# Substitutions in a nanobody against a YcfA family protein

The target is a bacterial YcfA family protein.

Target sequence: MPRRKDDIEQGLRRKGFKQREGDHHYFIYWNLNGEKTAVFTKTSHTPKMRDIPDNLLGLMARQCRLNKADFLNLVDCPLSREEFERRLAQT

Starting nanobody, numbered sequentially along the chain: QVQLQESGGGLVQPGGSLRLSCAASGLTVSTYVMGWFRQAPGKEREFVAMIGPGDGLTDYADSVKGRFTISRDNGKNTVYLQMDSLKPEDTAVYYCAATRRILGPIYNPRSYDSWGQGTQVTVSS

Modelled complex:
């Protein structure tokens, strides 16, 4: 199911991702100690794209080293930053 | 065993260019966070540039942004640092570093598990 780009981006910001400008909206994860990491995802600059298609949500999830369901749980709140970091530390 | 070997350092005039190479064995550069750090005499080792795994993030220290470019050649298992518009302040030993840990702070040398021996870059008239 497509999701609103604004909702996804706002969810990312709530979970420790900070936006960096470029050819895309880059969202770089800052860890629980407030330090910049190599974990990132990005959204399109496309002016008319208000929704992120399901296949692109999958790509974003893989960039964060999550499956799509867990990525949406991260963005939508149920997956905490602490749990996110625990899962990535195990890989 | 992991080995990182830097090369390409030397003496260059201000405004000149050098390309550093970091040849890796015992790891695959495309699956690691790879970084370049530098250390001038009497100073702490400082972050220069990094490239993440896959089609991953690149990032640079503010002092080199726009002048230095990190890249990699997966076929040669080598990471490069192209250094243009060199200044005397860039004089240092340059180190290649690697880690699998993507959650560690990318600017901190302690995040990196493997290190090369370093290559000297000297920018002088």
């Amino acid at each position: 199911m497509p999701r609103r780009k604004d909702d996804i981006e706002q969810g990312l910001r709530r979970k420790g991702f900070k936006q960096r400008e470029g050819d895309h909206h880059y969202f770089i994860y800052w860890n629980l100690n407030g330090e910049k990491t190599a974990v990132f995802t990005k959204t399109s600059h496309t002016p008319k794209m208000r929704d992120i298609p399901d296949n692109l949500l999958g790509l974003m999830a893989r960039q964060c080293r999550l499956n799509k369901a867990d990525f949406l749980n991260l963005v939508d709140c149920p997956l905490s930053r602490e749990e996110f970091e625990r899962r990535l530390a195990q890989t | 065993q992991v080995q990182l070997q830097e090369s390409g350092g030397g003496l260059v005039q201000p405004g000149g260019s050098l390309r550093l190479s970091c040849a890796a064995s015992g790891l695959t550069v495309s699956t690691y966070v790879m970084g370049w750090f530098r250390q001038a005499p009497g100073k702490e080792r400082e972050f220069v540039a990094m490239i993440g795994p896959g089609d991953g993030l690149t990032d640079y220290a503010d002092s080199v942004k726009g002048r230095f470019t990190i890249s990699r050649d997966n076929g040669k298992n080598t990471v490069y640092l192209q250094m243009d518009s060199l200044k005397p302040e860039d004089t240092a030993v340059y180190y290649c570093a690697a880690t699998r840990r993507i959650l560690g702070p990318i600017y901190n040398p302690r995040s990196y598990d493997s290190w090369g021996q370093g290559t000297q870059v000297t920018v002088s008239s």

Every structure and outcome here is computed, and none comes from a binding experiment.

## CDR2 and CDR3 around target R20, K36 and F40

The first candidate changes the starting nanobody, our parent, by L57S, D59I and I106L. In CDR2, L57 rests on the target's I28 and F40, and D59 forms salt bridges with its R20 and K36. In CDR3, I106 lies along target K36, T37 and A38, with a backbone-to-backbone hydrogen bond to K36.

Against the parent, this variant is predicted to lose heavily on affinity. No reliable binding pose emerges. Removing a hydrophobic contact and a charged anchor together may be too much, though the substitutions cannot be judged separately.

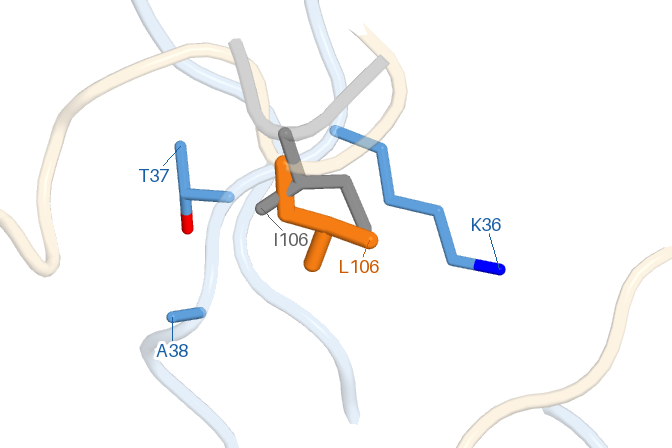
I106L beside target K36, T37 and A38, with the old side chain gray, the new one orange and the target's residues blue. Here and below, any dashes link polar atoms that lie close in one sampled model; the text counts only contacts that most of the models share.

Next come G56L, D59A and P105Q. G56 only grazes target F40, D59 supplies the two salt bridges, and P105 leans on target E35.

The predicted verdict is a large loss. Again the complex has no dependable pose. Both candidates so far remove the carboxylate at 59, which suggests that it matters without proving it.

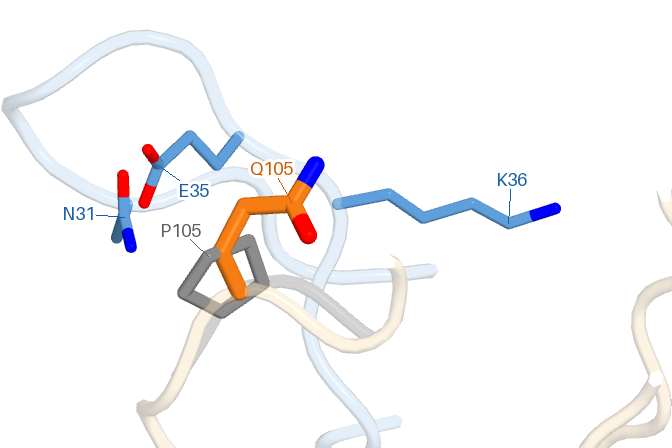
P105Q with target N31, E35 and K36.

M50V shortens a CDR2 side chain that touches target A38, and the accompanying G56I adds bulk near target F40.

Modelled binding with this pair worsens. V50 keeps no consistent contact, while I56 meets target Y26 and F40 and hydrogen-bonds to R20 through its backbone. The binder's I102 gains contacts, but L57 leaves target F40, D59 loses target R20, and L103 loses a hydrogen bond to target N31. The new contacts seem to come at the expense of established ones.

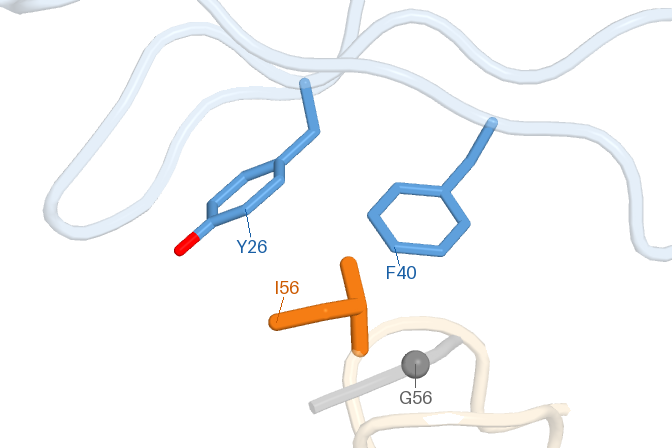
G56I with target Y26 and F40, the old binder laid onto the new pose.

Another candidate pairs P53T with Y107T. P53 sits at the edge of contact with target R65, while Y107 lies against target K36 and hydrogen-bonds to it.

Against the parent, the variant ties on predicted affinity, so the parent stays. T53 hydrogen-bonds to target R65, and T107 has no lasting contact. Either a gain offsets a loss, or neither interaction is worth much.

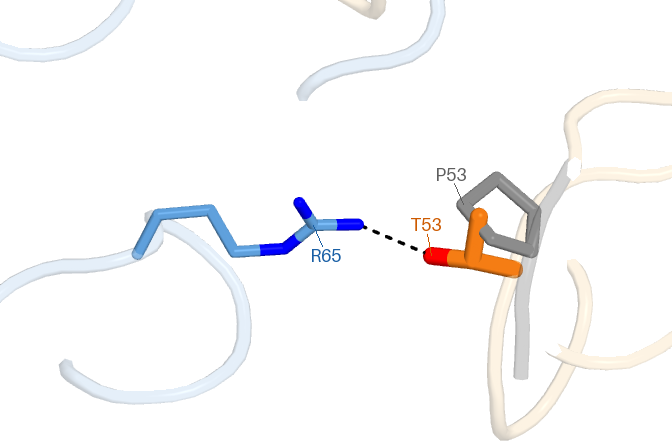
P53T with target R65.

T58W alters a residue that binds target R20 through a backbone hydrogen bond.

The computed verdict is neutral, and the substitution is left behind. The bond survives, as a main-chain interaction can, and the indole settles against target R20. The binder's R100 and I102 gain contacts, while L57 loses target F40, D59 loses R20 and L103 loses N31. The larger side chain appears to trade one set of interactions for another.

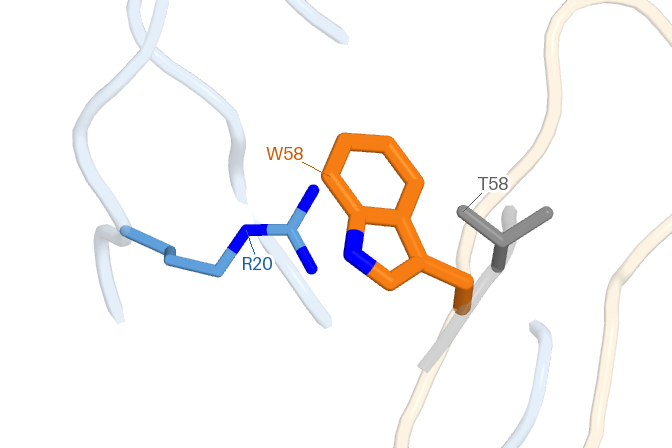
T58W with target R20.

## The hydrophobic contacts of both loops

L57R and L103Y replace two leucines. L57 covers target I28 and F40. L103, in CDR3, touches target Y29 and the helix residues E85 and L88, and its backbone bonds to target N31.

Binding with these substitutions is predicted to worsen. R57 keeps the leucine's contacts and bonds to the backbone of target T37, but it brings positive charge close to target R20 and K36. Y103 retains the N31 bond and now rests on target L88 and A89, while the binder's T58 loses its bond to target R20. Charge repulsion is a plausible cause, although the tyrosine may contribute.

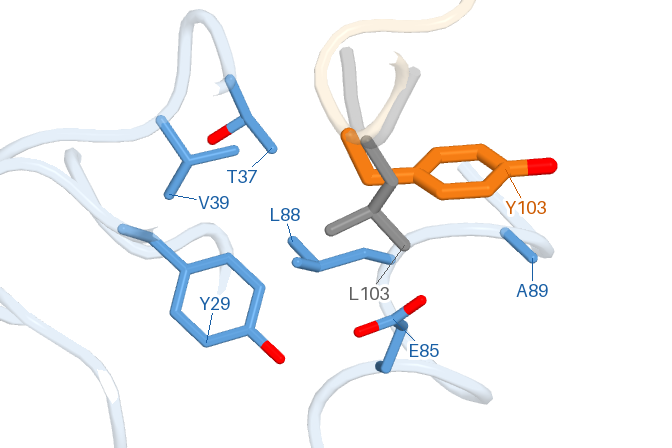
L103Y among target Y29, T37, V39, E85, L88 and A89.

The next candidate carries L57A, I106S and Y107R. The old side chains cover target I28 and F40, the K36 to A38 stretch, and K36, respectively.

Against the parent, it loses on computed affinity. A57 reaches only target F40. S106 keeps the backbone bond and adds another to the main chain of target K36, but lies against T37 alone. R107 puts like charge beside that lysine, and the binder's D59 loses its salt bridge to target R20. Less buried hydrophobic surface and added repulsion could both be responsible.

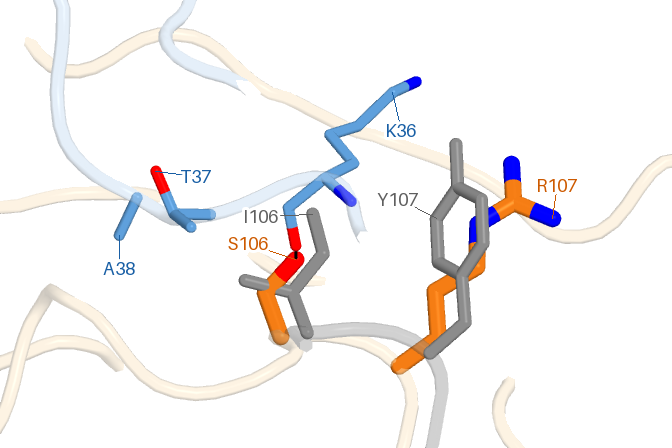
I106S and Y107R with target K36, T37 and A38.

I102R is tested alone. The isoleucine touches target V39 and R65 and pairs its backbone with that of target A38.

The predicted verdict is a loss. R102 preserves the backbone bond but gives up target V39 and sits against the equally positive R65. The binder's Y107 also lets go of target K36, and a new salt bridge from D55 to target K42 does not compensate. This site probably suits a hydrophobic side chain better than a cation.

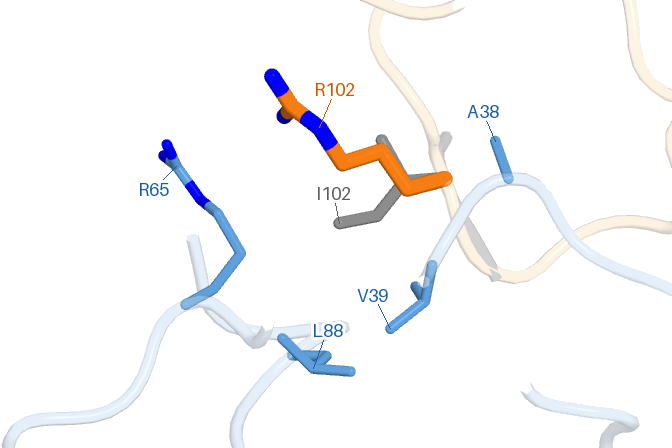
I102R with target A38, V39, R65 and L88.

I102R now appears with P53G and L103F. In the parent, P53 skims target R65, I102 contacts A38, V39 and R65, and L103 reaches Y29, N31, E85 and L88.

Predicted binding with the trio worsens sharply. No trustworthy pose is available to explain why. The drop exceeds that of I102R alone, so the flexible glycine, the bulky phenylalanine or both probably add to it.

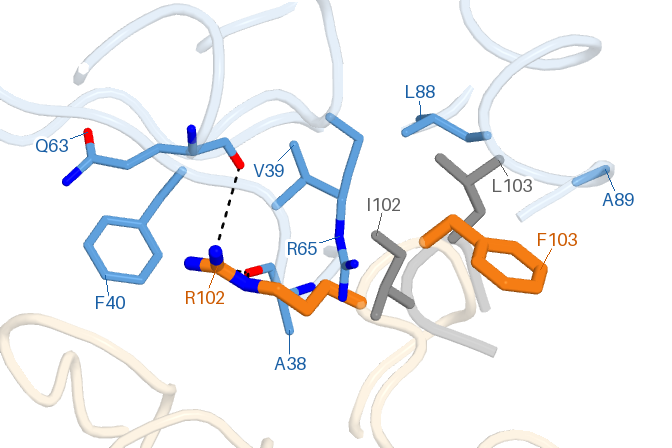
I102R and L103F with target A38, V39, F40, Q63, R65, L88 and A89.

## CDR3 between the target's loop and helix

L103E and G104E introduce neighboring carboxylates. L103 lies against target Y29, E85 and L88 and bonds to N31, whereas G104 only brushes target K36, T37 and A38.

Against the parent, this variant wins on predicted affinity and becomes the new parent. E103 rests on target L88 and A89 without the N31 bond, and E104 remains peripheral. The binder's I102 adds contact with target A38 and a backbone bond with V39, and D55 pairs with target K42. However, D59 loses target R20 and Y107 loses its hydrogen bond to K36.

Neither glutamate forms a salt bridge, so their own contacts do not explain the gain. The loop may simply seat better.

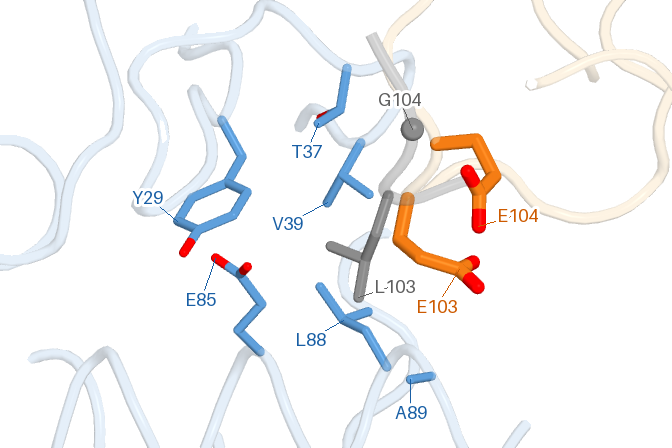
L103E and G104E with target Y29, T37, V39, E85, L88 and A89.

P105G removes the proline ring that lies against target E35.

The modelled verdict is a gain, and P105G is carried forward. Glycine itself makes little contact with target N31, E35 or K36, but its neighbors adjust. E103 regains the backbone bond to target N31 and touches E85, and the binder's N108 hydrogen-bonds to target E35. Meanwhile D55 loses target K42 and I102 loses target A38. Proline restricts the backbone, so glycine probably lets the loop adopt a better-fitting shape.

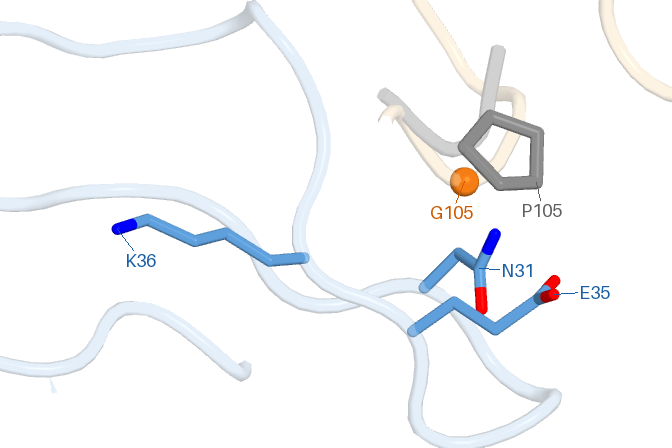
P105G with target N31, E35 and K36.

## The surface from target K36 to F40 and its edges

L57M and I106K are made on this updated parent, where L57 contacts target I28 and F40 and I106 runs along target K36 to A38.

Binding with the pair is expected to worsen greatly. M57 keeps both of the leucine's partners. K106 keeps the backbone bond but lies against only target T37, giving up its packing with K36 and A38. That makes the lysine the likelier culprit, though it is not tested alone.

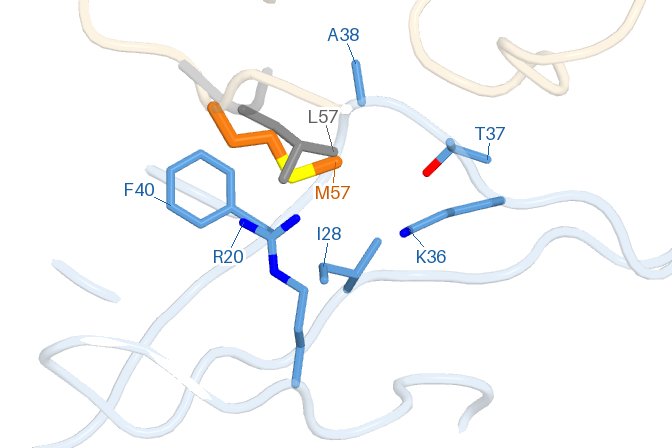
L57M with target R20, I28, K36, T37, A38 and F40.

P53D, L57W and I106W follow. They replace the proline that grazes target R65, the leucine on I28 and F40, and the isoleucine along K36 to A38.

Against the parent, the variant is predicted to lose on affinity. D53 forms a salt bridge with target R65, both tryptophans keep the old contacts, and W106 adds hydrogen bonds to the target's backbone at K36 and T37. Yet the binder's Y107 leaves target K36 and N108 loses target E35. The large rings may displace part of CDR3, a reminder that added contacts need not improve the overall fit.

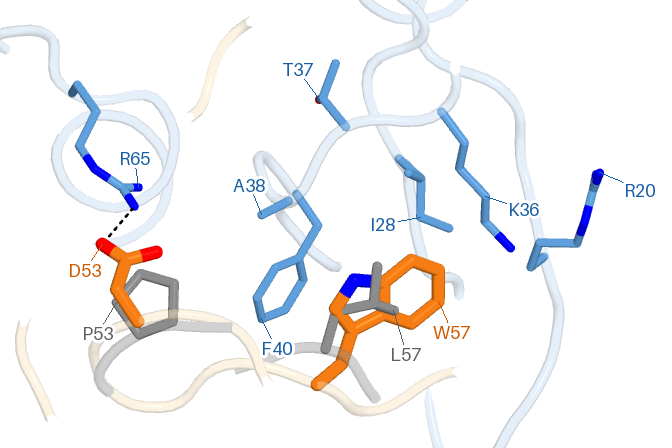
L57W and P53D with target R20, I28, K36, T37, A38, F40 and R65.

D55I changes a CDR2 residue that has only marginal contact with target F40.

The predicted verdict is neutral, and the parent is retained. I55 finds no regular partner, so this position probably contributes little in the current pose.

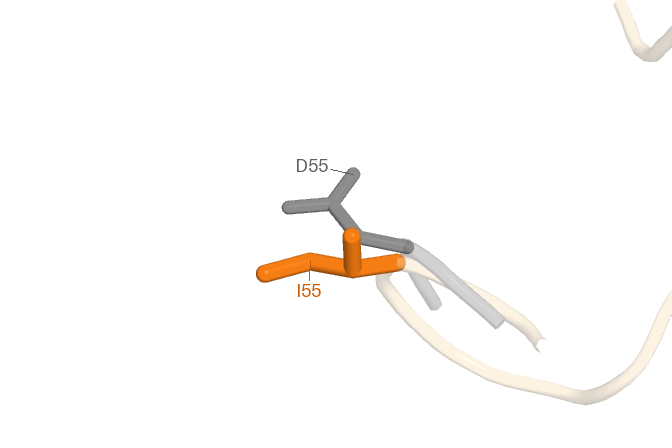
D55I, with no target residue close enough to be drawn.

D55E, E104L and Y107D are then combined. D55 is at the fringe of target F40, E104 sits near the like-charged target E35, and Y107 rests on target K36.

Computed binding with these substitutions improves, and all three enter the parent. E55 and D107 have no persistent contacts, and L104 only skims target N31, K36 and T37. Elsewhere, the binder's M50 and L57 pick up contact with target A38, and T58 regains its backbone bond to target R20. Relieving repulsion at 104 is a reasonable explanation, but no substitution can take sole credit.

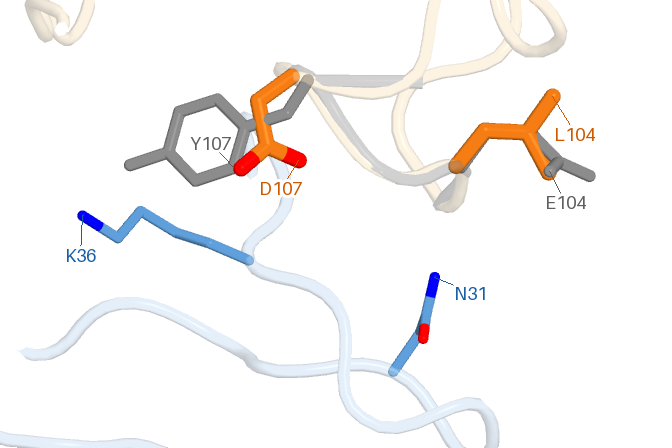
E104L and Y107D with target N31 and K36.

## Around target E35 and the helix at E85

The next candidate combines M50Y, E103K and N108K. M50 touches target A38, and N108 hydrogen-bonds to target E35. E103 lies against target E85, L88 and A89, with its backbone bonded to N31.

Against the parent, the variant loses on modelled affinity. Y50 still touches target A38, and K103 keeps the old contacts while adding a salt bridge to target E85. K108 rests on target E35 without the hydrogen bond, and the binder's R110 pairs with that glutamate. E55 reaches target F40, while L57 exchanges target A38 for Y26.

The contacts do not readily explain the result. Exposed salt bridges often yield little, and the tyrosine may disturb CDR2.

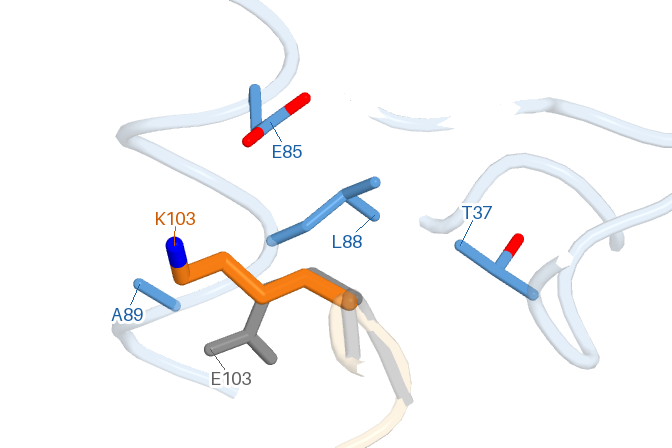
E103K with target T37, E85, L88 and A89.

E103G strips away the side chain that lies against target E85, L88 and A89.

The predicted verdict is a loss. The backbone bond to target N31 remains, but position 103 no longer touches the helix. The binder's I102 reaches target L88 and regains its backbone bond with A38, apparently without making up the difference. A side chain at 103 thus seems valuable, probably for its packing.

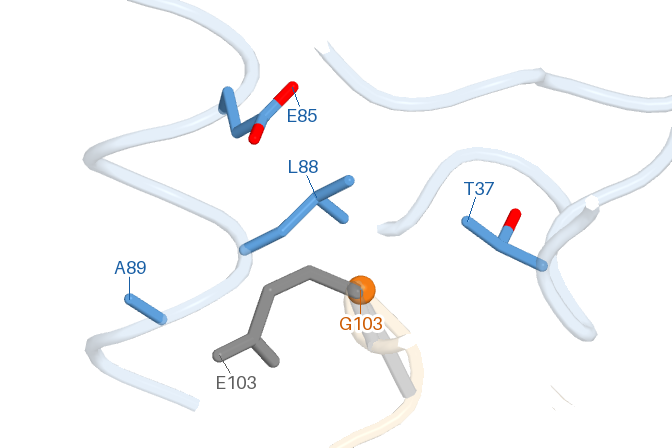
E103G with target T37, E85, L88 and A89.

## The nanobody and its interface

The best design overall carries D55E, L103E, G104L, P105G and Y107D, with position 104 changed by way of glutamate. It is predicted to bind far better than the starting nanobody, and its interface is modelled with confidence.

Final sequence: QVQLQESGGGLVQPGGSLRLSCAASGLTVSTYVMGWFRQAPGKEREFVAMIGPGEGLTDYADSVKGRFTISRDNGKNTVYLQMDSLKPEDTAVYYCAATRRIELGIDNPRSYDSWGQGTQVTVSS

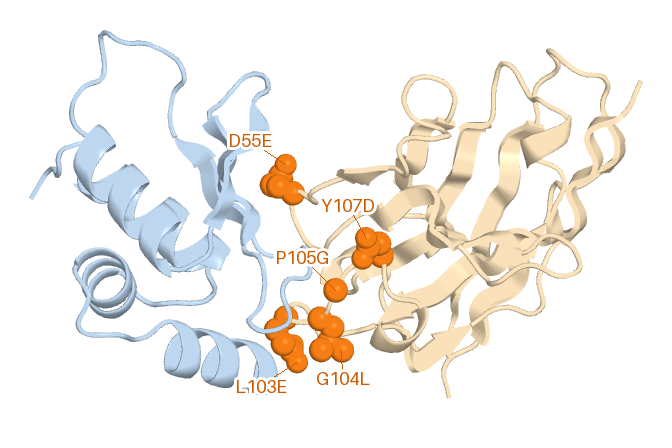
The whole final complex, with the target pale blue, the binder pale orange and the side chains that differ from the start as orange spheres.

In CDR2, the predictions favor a leucine at 57 over target I28, A38 and F40, with the binder's V33 and M50 also meeting A38. They favor an aspartate at 59, which in the final model pairs with both target R20 and K36, next to the backbone bond from T58 to R20.

In CDR3, they favor isoleucine at 102 against target V39 and R65, and at 106 along target K36 to A38. The case for L57, D59 and I106 rests on combined substitutions: every candidate that replaces one of them is predicted to bind less well.

Position 103 appears to need a side chain that reaches target E85, L88 and A89 while its backbone bonds to N31, and glutamate serves in the best design. Glycine is preferred to proline at 105, and N108 supplies a hydrogen bond to target E35. An uncharged residue at 104 avoids repulsion from that same glutamate, while positions 55 and 107 seem to need no direct contact.

The predictions argue against placing positive charge near target R20, K36 or R65, removing the side chain at 103, or adding bulk that unseats neighboring contacts. Against this target, they favor keeping the hydrophobic and acidic anchors while giving CDR3 the freedom to settle.